Interviewer: The target is a DUF4280 domain-containing protein from Thermoleophilia: MPPIVTTNATIMCVHGGQVMLVPKQTQVTIQGGSVLCEGDLSGAPIVGCALAPSPGTKPCTTVISTLPGSSAPTVSVLGRPVLLATLSGMTDAVPPGTIMVASPGQATVQA

The starting minibinder is: NNLRPMTEAERRANLKRNIRRYKMYIRIVSGDIARYKRELREGAEHPEPVRANLEFDEGLLAMDKRKLREAKAAL

Here is the predicted structure of the unmutated complex.
């Protein structure tokens, strides 16, 4: 069972950029990090993607969305399913980029 | 997974962590901005994509600086 992802996580694109984590709620926390939920990563900026800008390549700048299976089916916070450490997502890069969780921010609460 | 307010200690720890993260983001974005500006000065082969990413990063830097000020003020 994967851990629940909080704002203490490190989420990275495939080119080494870091996703800026801004929570939409701050009431439910685990070990001081706000729980991230479905929809929270959409539109998030990406800092430091190493892909070079050129006519055929666009660095990751923004998360488009997480992919199906990224959230818990049975655990919600404020009506939104929580995100899991096994999440994946797409970025606005060209060719299309992906994101993944390098560290979930806590390891004690799993879903 | 219970809905509850953060304690004052958790709130302060979260703000301090955010301050540390925004400082890191500012450093990374500033380095990228400096690199893109240098590439444009030195005659980038394809300057239009570089200018587009430079513009994005300058906006991101301004936002990160604002978020840092807000986090410090809330501490």
């Amino acid at each position: 069972m994967p851990p629940i992802v909080t704002t203490n996580a490190t989420i990275m694109c495939v080119h080494g950029g870091q996703v800026m984590l801004v929570p939409k709620q701050t009431q439910v926390t685990i070990q001081g990090g706000s729980v991230l939920c479905e929809g929270d990563l959409s539109g998030a900026p990406i800092v430091g993607c190493a892909l070079a800008p050129s006519p055929g390549t666009k660095p990751c700048t923004t998360v488009i969305s997480t992919l199906p299976g990224s959230s818990a089916p049975t655990v919600s916070v404020l009506g939104r399913p929580v995100l899991l450490a096994t999440l994946s997502g797409m970025t606005d890069a060209v060719p299309p980029g992906t994101i993944m969780v390098a560290s979930p921010g806590q390891a004690t609460v799993q879903a | 997974n219970n809905l509850r307010p953060m304690t004052e200690a958790e709130r302060r720890a979260n703000l301090k962590r955010n301050i540390r993260r925004y400082k890191m983001y500012i450093r990374i974005v500033s380095g990228d901005i400096a690199r893109y500006k240098r590439e444009l000065r030195e005659g980038a082969e394809h300057p239009e994509p570089v200018r587009a990413n430079l513009e994005f990063d300058e906006g991101l830097l301004a936002m990160d600086k604002r978020k840092l000020r807000e986090a410090k003020a809330a501490l």

All structures and binding effects here come from computation, not measurement. What happens with N1L, R21Y and D32F?

Designer: The mutant is predicted to be very harmful, with no reliable binding arrangement. The binder's R21, on helix 1, normally hydrogen-bonds to the backbone of target T7, N8 and A9, whereas N1 and D32 make little or no contact. Tyrosine cannot reproduce arginine's fan of donors, so I suspect R21Y, though it isn't isolated.

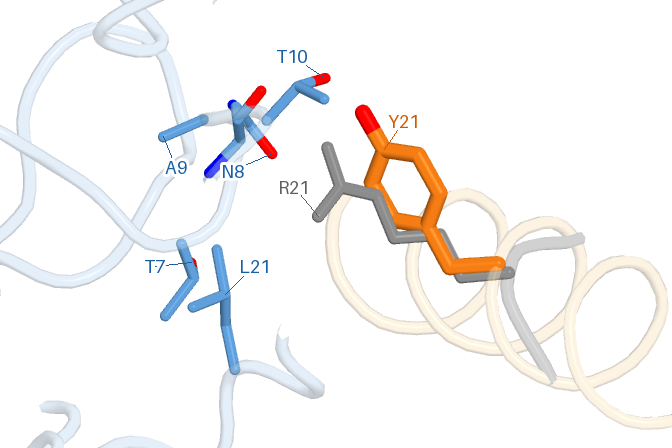
R21Y is overlaid on the earlier pose near target T7, N8 and A9, with the old side chain gray, the new one orange and target residues blue. Here and below, any dashes link polar atoms that lie close in one sampled model; the text counts only contacts that most of the models share.

Interviewer: What about N1L, R4L and P49L?

Designer: This mutant comes out behind the starting design in the prediction. In the binder's opening loop, L1 reaches target I30, while L4 loses a faint contact. On helix 2, L49 covers target P53, S54 and P55 as proline did. Binder R21 also trades its bonds to target N8 and A9 for one to L21, which may be the cost.

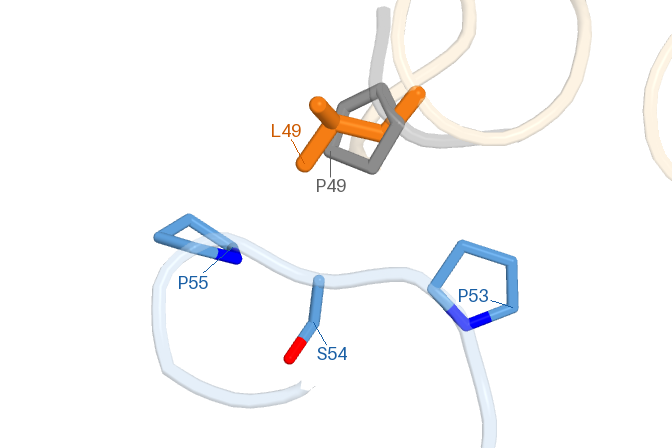
P49L is shown beside target P53, S54 and P55.

Interviewer: And M24Y with N53E?

Designer: The pair is predicted to be helpful and becomes the current lead. Binder position 24, on helix 1, still only grazes target Q18, and position 53, on helix 2, still rests against target P53 and P59. Glutamate might suit the nearby target K58, but the unchanged contacts don't explain the gain.

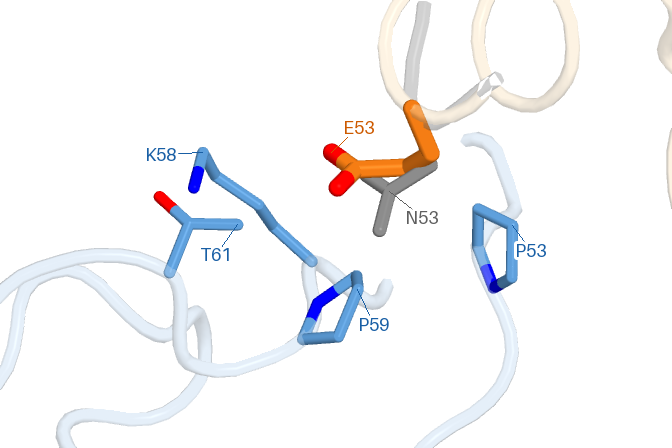
N53E is shown with target P53, K58 and P59.

Interviewer: How do L3F and L60W fare on that lead?

Designer: They come out far behind in the prediction. Binder F3 keeps target V28 but loses Q27. On helix 2, W60 keeps target P45 and adds T61, including a backbone hydrogen bond. Despite that addition, one or both rings may be too bulky where leucine fits.

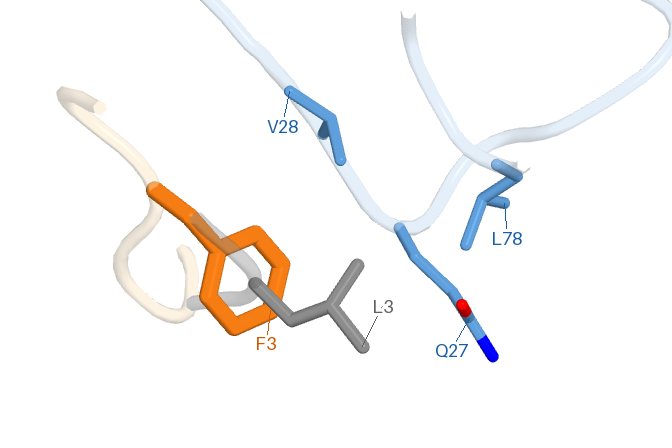
L3F is shown near target Q27 and V28.

Interviewer: What do M6G and E10W do?

Designer: They are predicted to be very harmful, leaving the binder's placement uncertain. Its M6 lies against target T29 and G32, and E10, early in helix 1, also meets G32. Glycine removes a packing side chain and loosens the loop, while tryptophan may crowd the target's backbone.

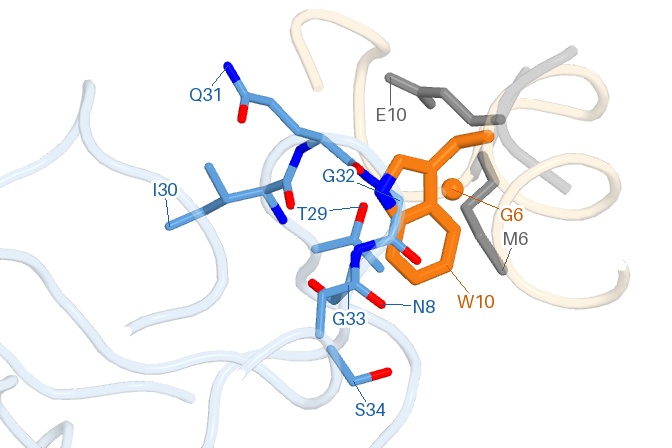
E10W and M6G are overlaid on the earlier pose near target T29, Q31 and G32.

Interviewer: How about P49L with E53M?

Designer: In the prediction this mutant falls far behind, with no dependable pose. Binder P49 and E53 normally meet the target's proline-rich loop between P53 and P59. Leucine kept its contacts in an earlier mutant, so losing the glutamate may matter, alone or together with losing proline's rigidity.

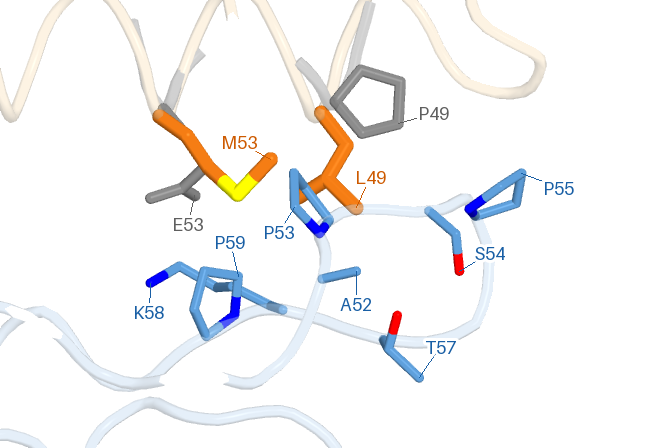
E53M and P49L are overlaid on the earlier pose near target P53, P55 and P59.

Interviewer: What comes of E10D and D64T?

Designer: They come out far ahead in the prediction, giving a new lead. Binder D10 still meets target G32, and T64, on helix 2, still meets target M20. Elsewhere, binder R4 and M6 gain backbone-to-backbone hydrogen bonds with target T29 and Q27, and R17 gains a bond to target T7, although Y22 and V29 lose packing. The shorter aspartate may let the opening loop settle closer, and threonine removes a charge beside a greasy methionine. Either could be responsible.

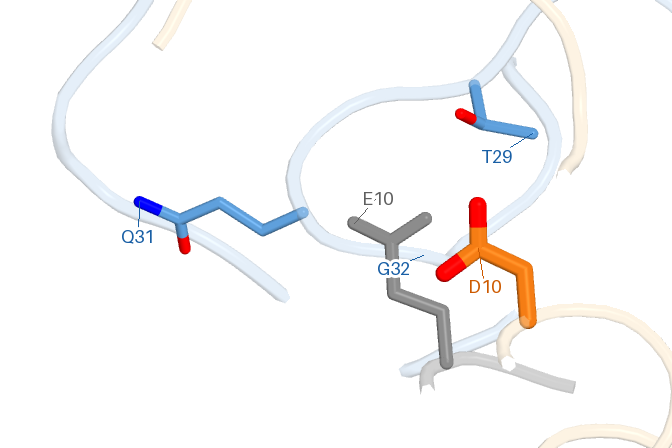
E10D is shown with target T29, Q31 and G32.

Interviewer: What if R17Y and K67A are added?

Designer: The predicted effect is very harmful. Binder R17, on helix 1, bonds to and lies against target T7 and N8, whereas tyrosine reaches only N8. A67 loses slight contact with target M20 and V22, and binder R4 loses a bond to target T29. Arginine's reach and multiple donors probably suit this polar loop better.

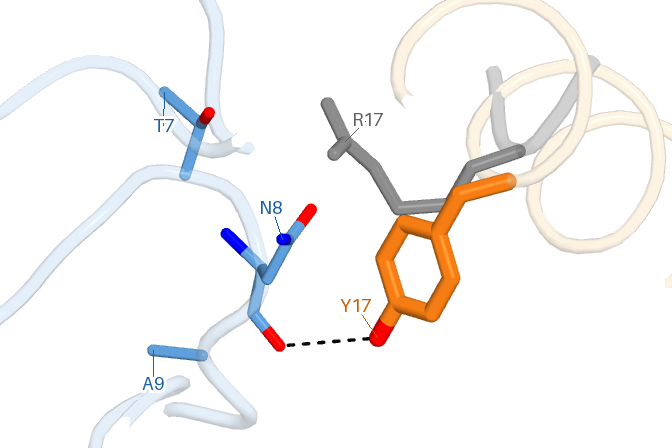
R17Y is shown beside target T7, N8 and A9.

Interviewer: And N2Q, Y24M and D32K?

Designer: This mutant is predicted to be helpful and takes over as the current lead. Binder positions 2 and 24 remain peripheral, with 24 back to methionine. On helix 1, D32 only skimmed target G48, but K32 hydrogen-bonds to the backbone of target C49. Lysine can donate to a carbonyl as aspartate cannot, a plausible but unisolated reason. Binder K67 also replaces T64 against target M20.

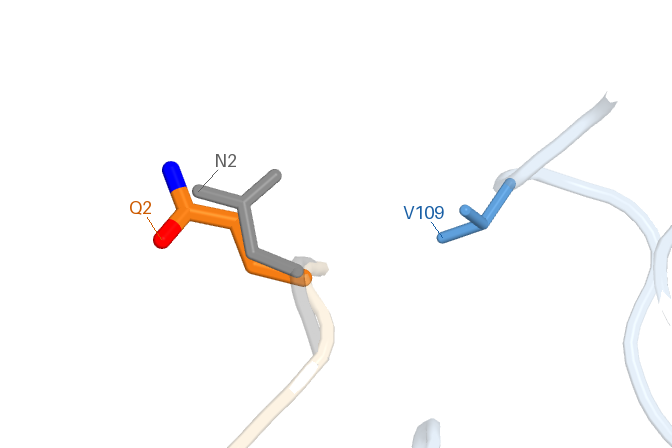
N2Q is shown near target V109.

Interviewer: What about M24I and I28L?

Designer: The prediction puts them behind the current lead. Binder I24 loses the faint touch on target Q18, while L28, on helix 1, meets target V47 as isoleucine did. Branching may affect the fit, but the contacts say little.

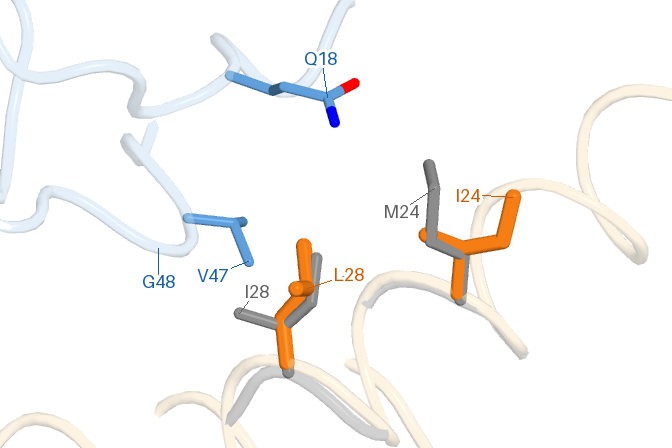
I28L and M24I are shown with target Q18 and V47.

Interviewer: How do N1L and R4H do?

Designer: They are predicted to be harmful. Binder N1, which now hydrogen-bonds to target Q31, becomes a leucine lying against target V75 and V109. H4 keeps the bonds to target T29, which use the binder's backbone. The visible change is thus at position 1, though arginine's loss could also count.

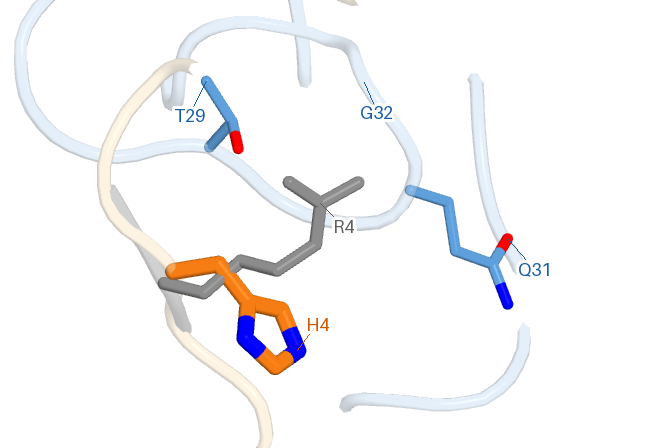
R4H is shown near target T29, Q31 and G32.

Interviewer: What happens with L3V, M24K and M63F?

Designer: The mutant lands far behind in the prediction. Binder V3 keeps target I30 but exchanges V28 for V109, and K24 gains a hydrogen bond to target Q18. F63, on helix 2, still meets target M20, but binder K67 no longer does, and N1 loses target Q31. Altered hydrophobic fit may outweigh the new bond.

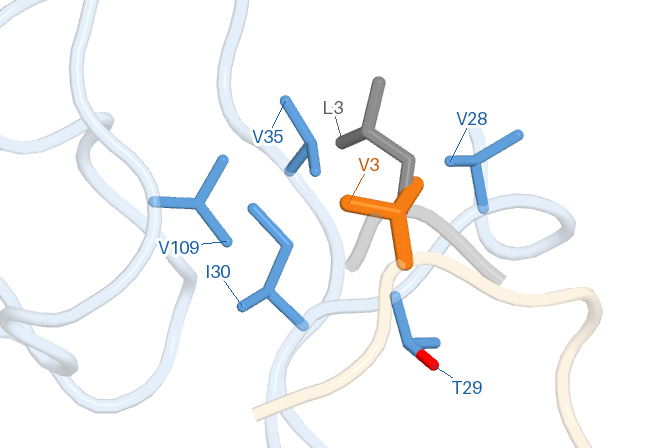
L3V is shown among target V28, I30 and V109.

Interviewer: And K32G with P49A?

Designer: Together they are predicted to be very harmful. Binder G32 loses the bond to target C49, and glycine tends to destabilize helices. A49 keeps target P53 and S54 but misses P55. Both substitutions remove a contact, so either may contribute.

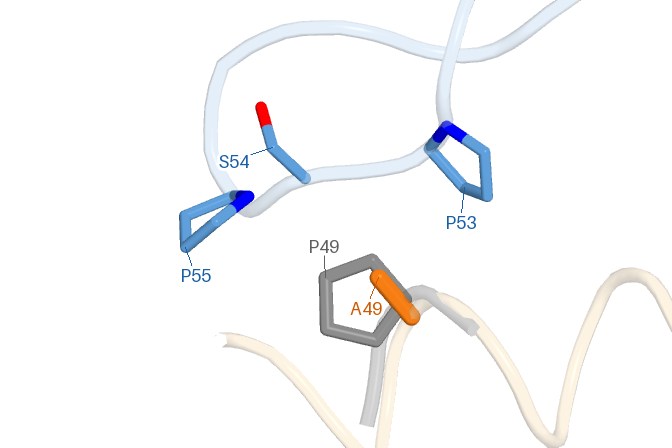
P49A is shown beside target P53, S54 and P55.

Interviewer: What do E53D and F56D do?

Designer: They are predicted to be harmless, with no real gain, so the lead stays. Binder D53 still meets target P53 and P59, and D56, on helix 2, still meets target T61. An aromatic ring seems unnecessary beside that small polar residue.

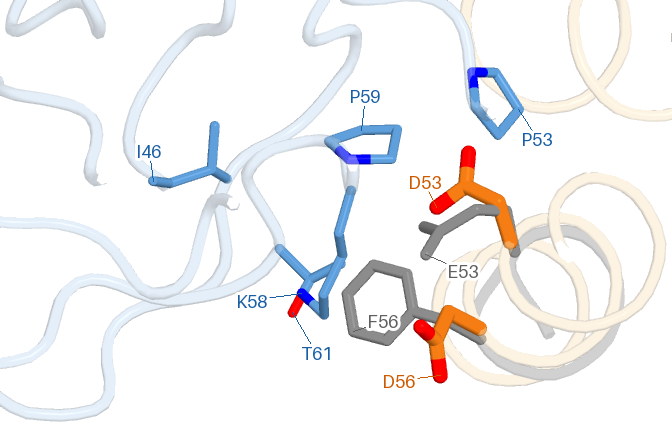
E53D and F56D are shown with target P53, P59 and T61.

Interviewer: How about D10E and R21L?

Designer: These come out far behind in the prediction. Binder E10 still touches target G32, but leucine at 21 cannot hydrogen-bond through its side chain and loses target T7, N8 and A9. Binder N14 and R17 also lose bonds to target G32 and T7. This fits an anchoring role for R21, although undoing E10D may contribute.

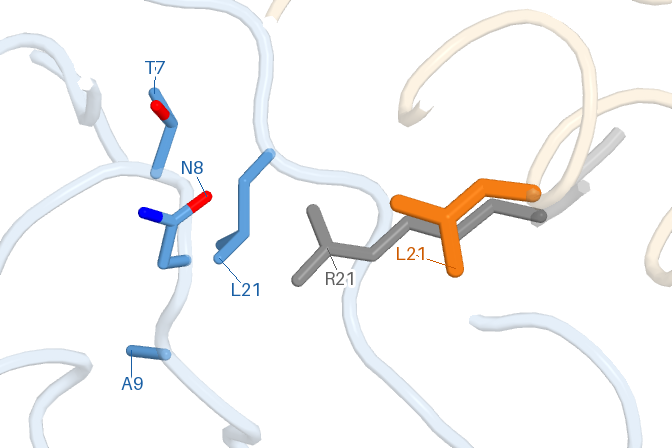
R21L is shown near target T7, N8 and A9.

Interviewer: What about Y25I and V29F?

Designer: They are predicted to be very harmful, and the binder docks differently. Its Y25, on helix 1, spans target Q18, M20 and V47, with V29 just brushing V47. In the mutant, I25 meets target L67 and M90, and F29 also meets M90. Losing the broad ring, or adding bulk one turn away, probably spoils the original fit.

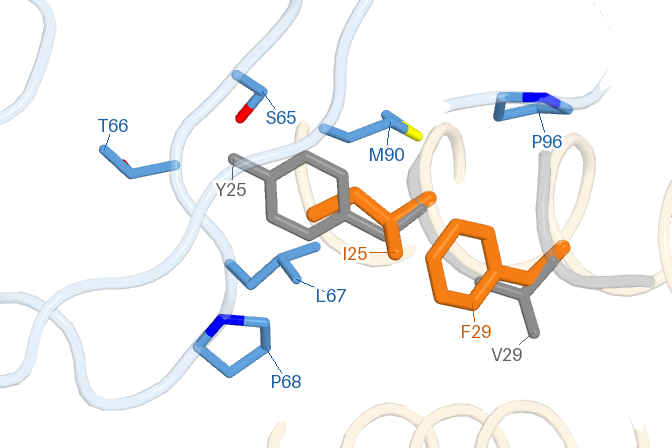
Y25I and V29F are shown near target L67 and M90, with the two binders superimposed.

Interviewer: And Q2N with E53D?

Designer: The pair is predicted to be harmless, about level with the current lead, and is not kept. Binder N2 stays peripheral, and D53 keeps target P53 and P59. Binder N1 loses its bond to target Q31, suggesting that bond alone is dispensable.

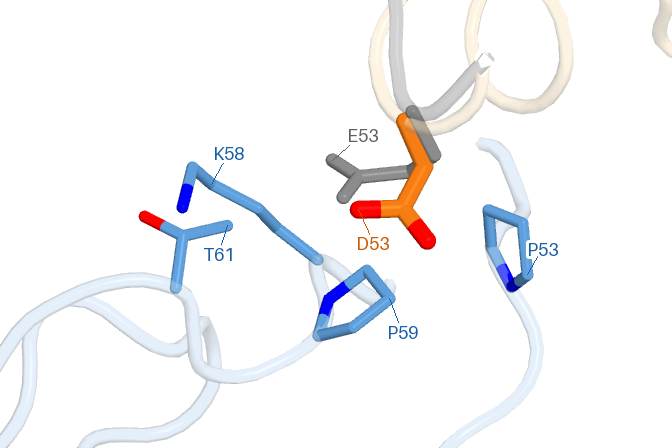
E53D is shown with target P53, K58 and P59.

Interviewer: Which design is best overall?

Designer: The one carrying N2Q, E10D, D32K, N53E and D64T comes out far ahead of the start in the prediction, with a confidently modelled interface: NQLRPMTEADRRANLKRNIRRYKMYIRIVSGKIARYKRELREGAEHPEPVRAELEFDEGLLAMTKRKLREAKAAL

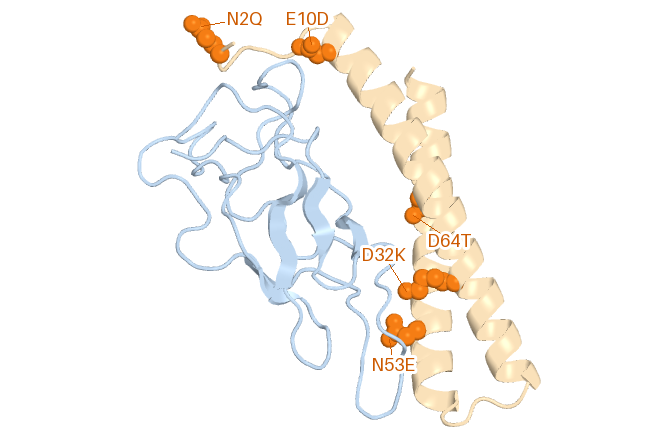
The final complex shows the target in pale blue, the binder in pale orange and side chains that differ from the start as orange spheres.

Interviewer: What does this target want from a binder?

Designer: The predictions favor long hydrogen-bond donors on helix 1: R17 and R21 for the target's loop from T7 to A9, and K32 for the backbone of target C49. They favor an opening loop whose backbone pairs with target Q27 and T29, with L3 and M6 packing alongside and a short D10 by target G32.

Around target M20, P45 and V47, they favor the binder's Y25, I28, L60 and M63, with uncharged T64 nearby. Against the target's proline-rich loop, they favor binder P49 and either acidic residue at 53, while 56 tolerates aspartate.

Since substitutions always come in groups, individual roles remain inferences. With that caution, the predictions argue against replacing the two arginines, putting glycine at 6 or 32, shrinking Y25, or adding bulky rings at 3, 10, 29, 60 or 63.